User: Arginine is the standout residue at this site on ribonuclease VapC from Planctomycetota, recurring around a largely helical, nonpolar patch. I have a 64-residue minibinder for it.

Target: MNPCFGDTSYFLAMLIPSDVNHAAAMRWARVNRRPIISTEYVVVEVGNFLSPPRTRRLLVRFMDTLRSSHRFSLIPASSDLLERGIRLYEDRSDKSWSLTDCISFVVMRERDISEALTGDRHFEQAGFRALLKQAP

Starting binder: QKLNSEEQFDDFLFKLVWLGNHQAYELAGGTSLKDFVDLMKEKYAEEHVEDFIKRNPKFYAQFQ

The two are predicted to dock like this:
């Protein structure tokens, strides 16, 4: 099966039932059997969002879950990846893409991944399918 | 979001579902694992939740 990319908005939607994307994430979770690839930069964003005391314990459980699954692959942070992400960020000064999104797009291009579990329209602007915006 | 017999989560994804629901249960003041499991059985079909717990005892132990 071809992998899909797991974005910050997907993981937060799964972990926070009140999230605006929760229902869409659940619909995809029922049917999606594809491997999921993400990056350590996405994990940093999830961790930053969960930093308040009430949700801090959730990050540790989330990380344990990611580490224990062979369905999920996490691409490590590296200077090379960061620099390539920054280059895309600079080249597209006409866009409002976050640095994390730019890094995600670099990864997706490199690995021929055309679909992301995300509710973020920036993925569509970059030429990818934003799966949470579509029915499965 | 009830599952039918042809729809089921992979264990990785259901762990994420479980984490999210358990966090919401705690934030609403819930303290009983038995009551939480009963809520999950109502939402996601009893047999699927029972089988998930049997397949994932180390994960489940985190909540005891």
């Amino acid at each position: 099966m071809n992998p899909c990319f797991g974005d910050t908005s997907y993981f937060l939607a799964m972990l926070i039932p009140s999230d605006v994307n929760h229902a869409a994430a659940m619909r995809w979770a029922r049917v999606n059997r594809r491997p999921i690839i993400s990056t350590e930069y996405v994990v940093v964003e999830v961790g930053n969002f969960l930093s308040p005391p009430r949700t801090r314990r959730l990050l540790v459980r989330f990380m344990d879950t990611l580490r224990s699954s062979h369905r999920f692959s996490l691409i490590p942070a590296s200077s090379d990846l960061l620099e390539r992400g920054i280059r895309l960020y600079e080249d597209r000064s006409d866009k409002s893409w976050s640095l994390t999104d730019c890094i995600s797009f670099v990864v997706m291009r490199e690995r021929d991944i055309s679909e992301a579990l995300t509710g973020d329209r920036h993925f569509e602007q970059a030429g990818f399918r934003a799966l949470l915006k579509q029915a499965p | 979001q009830k599952l039918n017999s042809e729809e089921q989560f992979d264990d990785f994804l259901f762990k994420l579902v479980w984490l999210g629901n358990h966090q919401a249960y705690e934030l609403a003041g819930g303290t009983s694992l038995k009551d939480f499991v009963d809520l999950m059985k109502e939402k996601y079909a009893e047999e699927h939740v029972e089988d998930f717990i049997k397949r994932n005892p180390k994960f489940y132990a985190q909540f005891q």

Model: Every structure and binding change here comes from computer prediction, with nothing measured in a lab. Each candidate is compared with the parent, the best design so far.

User: Binder Leu19, in the first helix, touches target Leu15, Leu58 and Arg61, and Phe63, in the fourth, also meets Arg61. How does Leu19→Glu with Phe63→Tyr look for binding?

Model: Very poor: predicted binding deteriorates sharply, and no reliable pose emerges. Placing a charge against leucines is probably costly, though the two substitutions cannot be separated here.

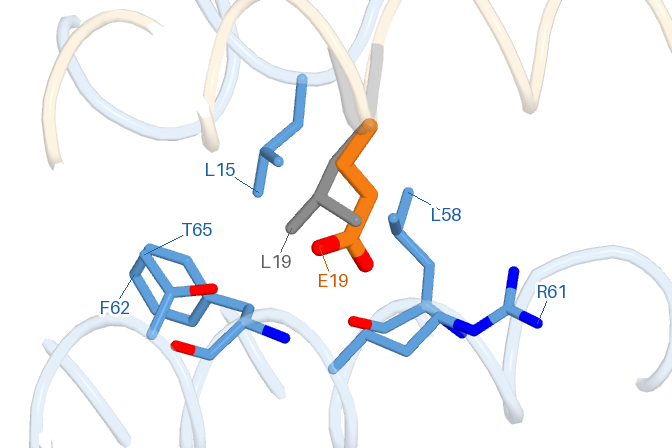
Leu19→Glu laid onto the parent's pose near target Leu15, Leu58 and Arg61, with the old side chain gray, the new one orange and target residues blue. In every panel, a dashed line is a polar contact in that particular model; the text counts only contacts that most of the models share.

User: Binder Glu26 forms a salt bridge with target Arg57. How does Glu26→Gln, together with Leu19→Gln and Phe63→Tyr, affect recognition?

Model: Predicted recognition suffers badly, again without a dependable pose. Losing the charge pair and making position 19 polar could both contribute.

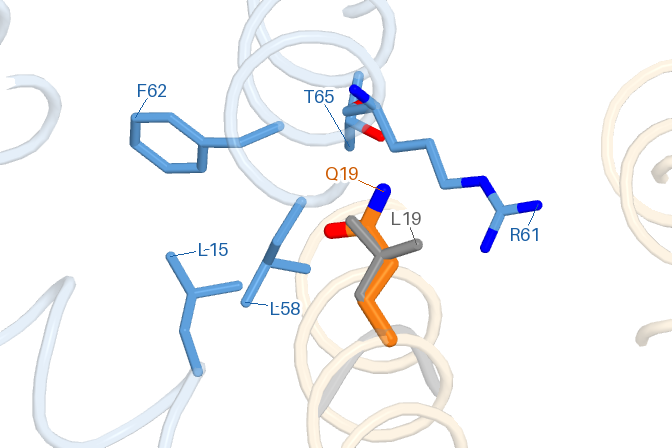
Leu19→Gln laid onto the parent's pose near target Leu15, Leu58 and Arg61.

User: Binder Asp10, in a loop, rests against target Arg71 and forms a salt bridge with it. Is Asp10→Gly an upgrade?

Model: No, a predicted downgrade, with the binder's placement uncertain. Glycine offers no side chain for contacts and may loosen the loop.

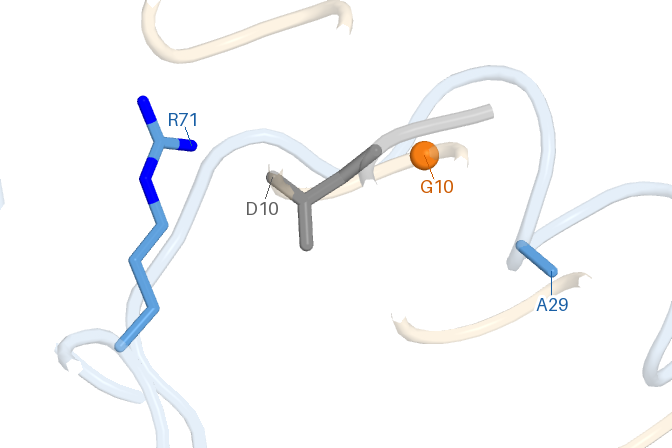
Asp10→Gly with target Ala29 and Arg71.

User: Its neighbor Phe9 lies on target Met26, Ala29 and Arg30. Is the Phe9→Leu variant a stronger or weaker binder than the parent?

Model: Weaker, by prediction, with no trustworthy pose. Leucine is still nonpolar, but this surface may need a broad aromatic ring.

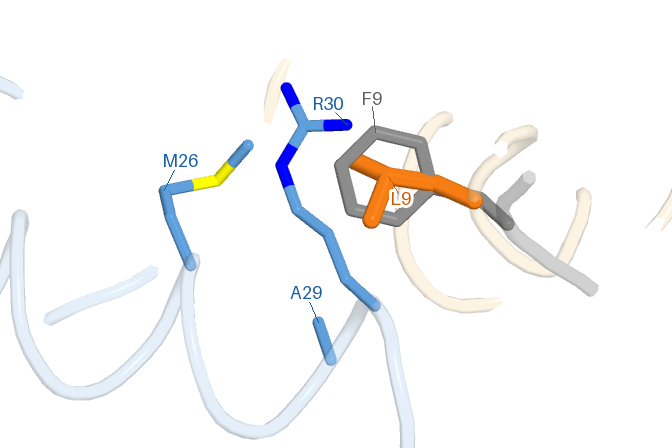
Phe9→Leu with target Met26, Ala29 and Arg30.

User: Returning to the binder's partner for target Arg71, how does Asp10→His look?

Model: Unremarkable, with predicted binding about unchanged, so the parent stays. His10 hydrogen-bonds to the backbone of target Asn32, while binder Ser5 and Glu6 take over Arg71. That may offset the contacts lost by binder Gln8 and Phe9.

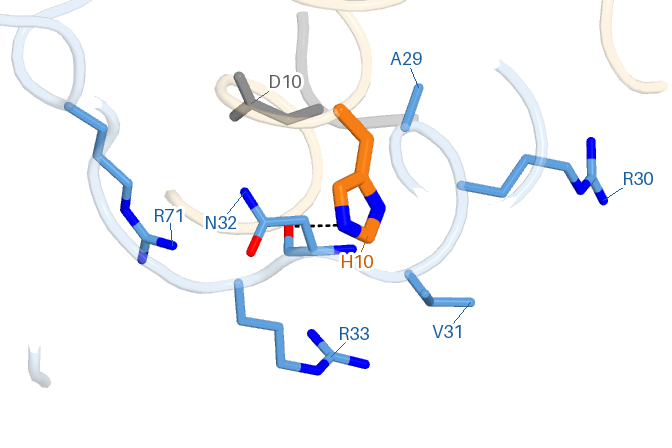
Asp10→His with target Asn32, Arg33 and Arg71.

User: What does Leu19→Thr alone do to recognition, given that this binder residue meets target Leu15, Leu58 and Arg61?

Model: Recognition is expected to suffer, and the pose is unresolved. Threonine is shorter and more polar, so it probably covers those leucines poorly.

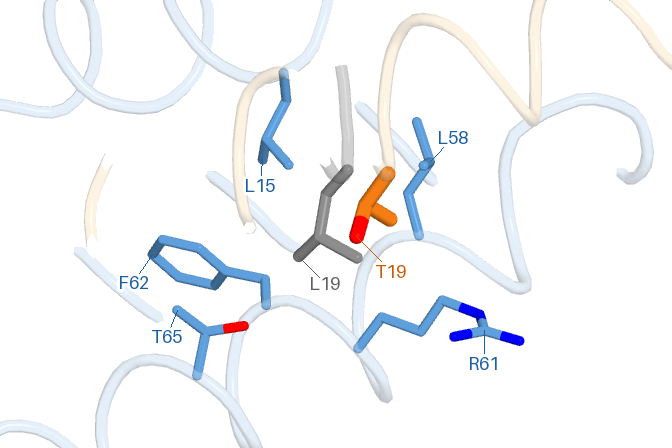
Leu19→Thr with target Leu15, Leu58 and Arg61.

User: Binder Leu27, in the first helix, leans on target Arg54. Is Leu27→Glu an upgrade?

Model: Yes, a large predicted upgrade, and it becomes the parent. Glu27 forms a salt bridge with Arg54, likely gaining a charge attraction that leucine cannot offer. Binder Leu19 also picks up target Phe62.

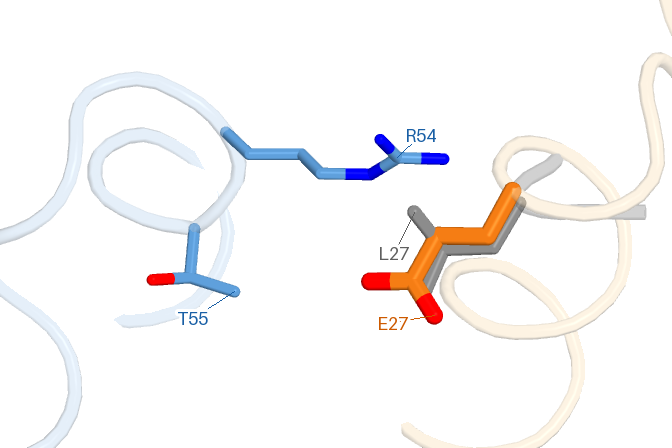
Leu27→Glu with target Arg54 and Thr55.

User: In the binder, Asn4 has no consistent target contact, Val17 touches target Met26, and Asn21 grazes target Pro17. Is the variant with Asn4→Asp, Val17→Ala and Asn21→Gln stronger or weaker?

Model: Stronger in the prediction, so all three carry forward. Ala17 keeps Met26, Gln21 settles against Pro17, and Asp4 stays unengaged. Alanine and glutamine both suit helices, which may help, but no single substitution can take the credit.

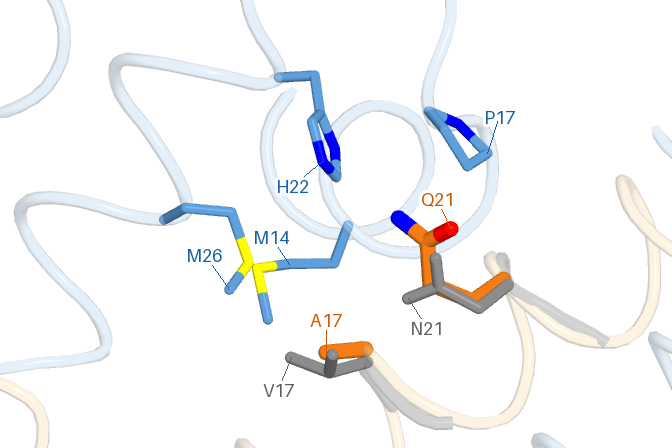
Val17→Ala and Asn21→Gln with target Pro17, His22 and Met26.

User: Binder Leu16, in the same helix, now sits against target Phe11, Met14, Phe62 and Thr65. How does Leu16→Met look?

Model: Very poor; modelled binding falls steeply. Met16 keeps Met14 and Phe62 and adds target Leu15, but loses Phe11 and Thr65, and the binder's loop sheds contacts too. This pocket seems to need leucine's shape as well as its hydrophobicity.

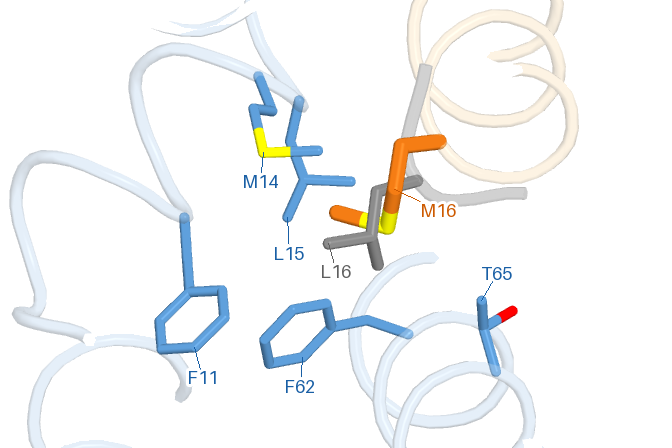
Leu16→Met with target Phe11, Met14, Leu15, Phe62 and Thr65.

User: Binder Leu13, early in that helix, touches target Tyr10 and Ala29. How does Leu13→Asn affect recognition?

Model: Predicted recognition improves, making this the parent. Asn13 still touches Ala29 and hydrogen-bonds to the backbone of target Ala29 and Asn32. Its amide probably satisfies polar groups that leucine could only cover.

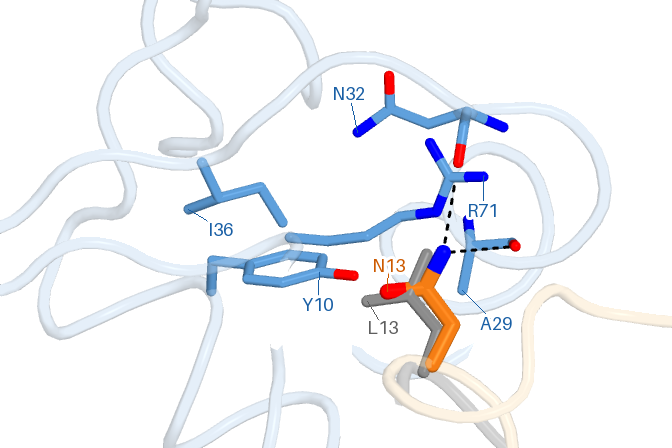
Leu13→Asn with target Tyr10, Ala29 and Asn32.

User: Binder Leu3, near the N-terminus, has no lasting hold on the target. Is Leu3→Phe an upgrade?

Model: No, more of a predicted sidegrade, and it is not kept. Phe3 finds no steady partner either, which likely explains the indifference.

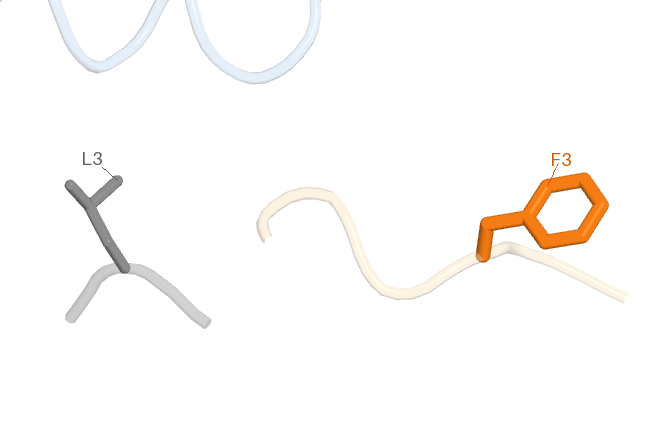
Leu3→Phe with the old binder laid onto the new pose and no target residue near enough to draw.

User: Binder Gln1 has no regular target contact, while Phe9 covers target Met26, Ala29 and Arg30. Is Gln1→Asn with Phe9→Trp stronger or weaker?

Model: Stronger, as computed, and both join the parent. Trp9 meets the same three residues, and Asn1 remains free. A broader ring would fit leucine's poor showing there, but this pair does not isolate its effect.

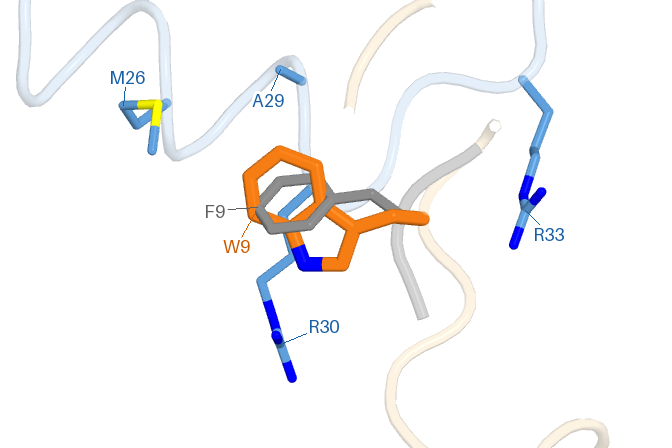
Phe9→Trp with target Met26, Ala29, Arg30 and Arg33.

User: Binder Gly20 just brushes target Met14, Leu15 and Pro17, and Gln62 makes a backbone hydrogen bond with target Arg61. How does Gly20→Pro with Gln62→Lys look?

Model: Poor; predicted binding deteriorates. Pro20 touches Leu15 and Pro17, and Lys62 forms a salt bridge with target Asp64, but binder Leu16, Gln23 and Ala24 each lose a contact. Proline may distort the first helix, though the lysine could share the blame.

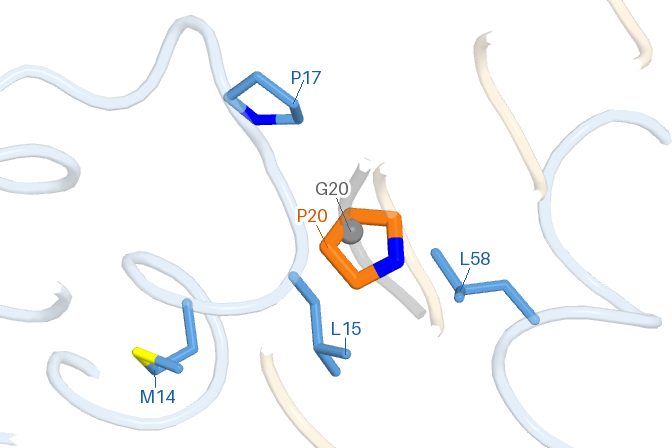
Gly20→Pro with target Met14, Leu15, Pro17 and Leu58.

User: Binder Leu19 now contacts target Leu15, Arg61 and Phe62. What does Leu19→Val do to recognition?

Model: It suffers in the prediction. Val19 keeps Leu15 and Arg61 but misses Phe62. Taken with the polar replacements, this suggests the position needs both length and hydrophobicity.

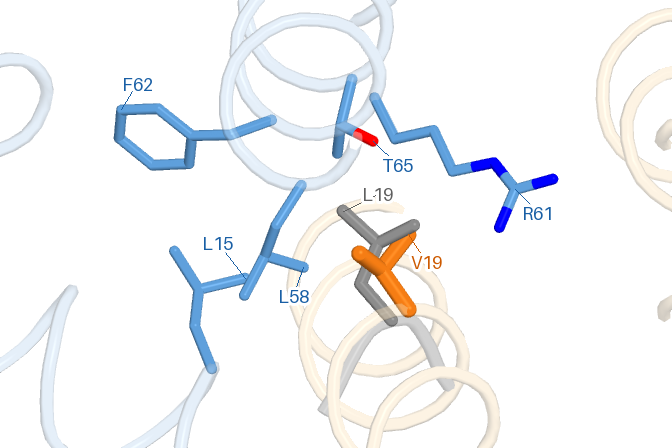
Leu19→Val with target Leu15, Arg61 and Phe62.

User: Binder Leu16 currently touches target Phe11, Met14 and Phe62, with Gly20 one helical turn away, skimming the target. Is Leu16→Ile with Gly20→Met an upgrade?

Model: No, a large predicted downgrade. Ile16 loses Phe11, Met20 reaches target Pro17 and His22, and binder Trp9, Phe12 and Asn13 each lose a contact. Altered branching at 16, added bulk at 20, or both may unseat the helix.

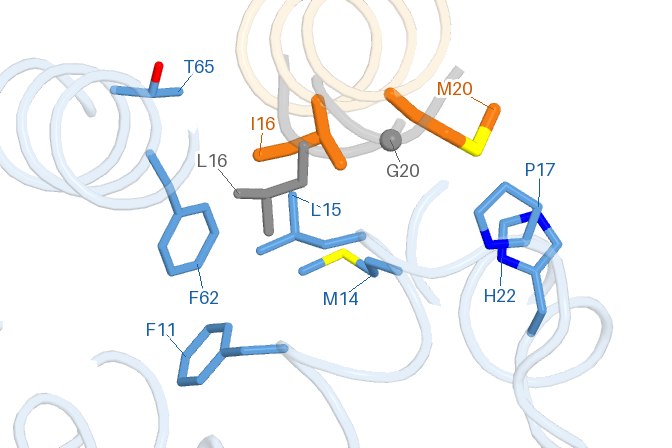
Leu16→Ile and Gly20→Met with target Phe11, Met14, Pro17, His22 and Phe62.

User: Binder Phe63 still rests on target Arg61. Is Phe63→Tyr alone stronger or weaker?

Model: Neither: it is predicted to be about on par, and the parent stands. Tyr63 keeps the Arg61 contact, so the hydroxyl seems tolerated. That points to the accompanying substitutions as the likely trouble in the earlier Tyr63 candidates.

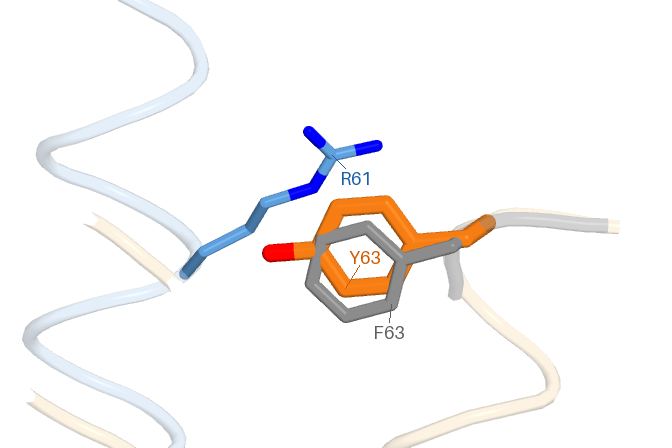
Phe63→Tyr with target Arg61.

User: Binder Phe12, in the first helix, nestles among target Ile36, Thr65, Leu66, Ser69 and Phe72. How does Phe12→Trp look?

Model: Poor, with binding expected to weaken. Trp12 retains only Ser69 and Phe72, suggesting that the larger ring cannot seat as deeply.

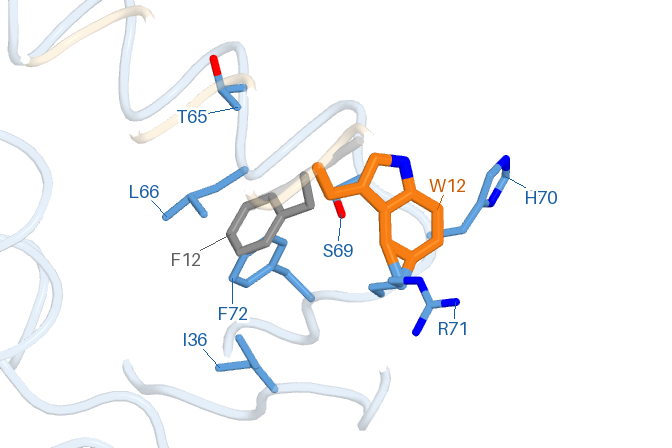
Phe12→Trp with target Ile36, Thr65, Leu66, Ser69 and Phe72.

User: Which design comes out best?

Model: The one carrying Gln1→Asn, Asn4→Asp, Phe9→Trp, Leu13→Asn, Val17→Ala, Asn21→Gln and Leu27→Glu. It is predicted to bind far better than the starting design, with a confidently modelled interface.

Final binder: NKLDSEEQWDDFNFKLAWLGQHQAYEEAGGTSLKDFVDLMKEKYAEEHVEDFIKRNPKFYAQFQ

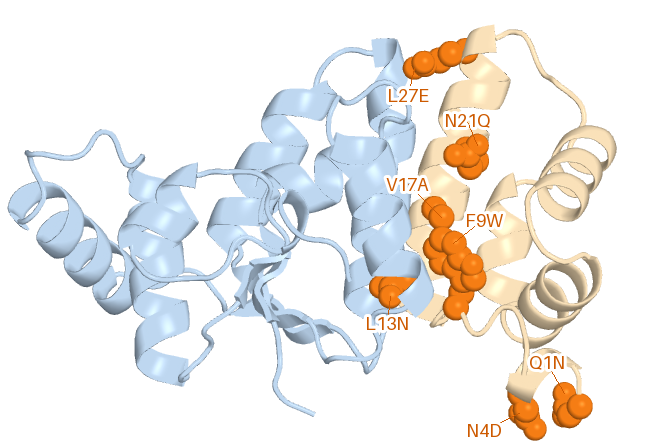
The final complex, with the target pale blue, the binder pale orange and side chains that differ from the start as orange spheres.

User: What does this target want from a binder?

Model: The predictions favor a closely fitted nonpolar core on the binder's first helix: Phe12 against target Ile36, Leu66 and Phe72, Leu16 against Phe11, Met14 and Phe62, and Leu19 against Leu15, Arg61 and Phe62. In the preceding loop, they favor a large aromatic at position 9, over target Met26, Ala29 and Arg30.

Around that core, they favor polar partners. Binder Glu27 pairs with target Arg54 for the largest predicted gain from a single substitution, and Asn13 bonds to the target backbone. Binder Glu26 and Asp10 pair with target Arg57 and Arg71, although histidine serves about as well at 10.

They argue against shorter or polar residues at binder position 19, reshaping 16, enlarging 12, shrinking 9 and placing glycine at 10. Replacing Gly20 also looks risky, though that evidence comes only from paired substitutions.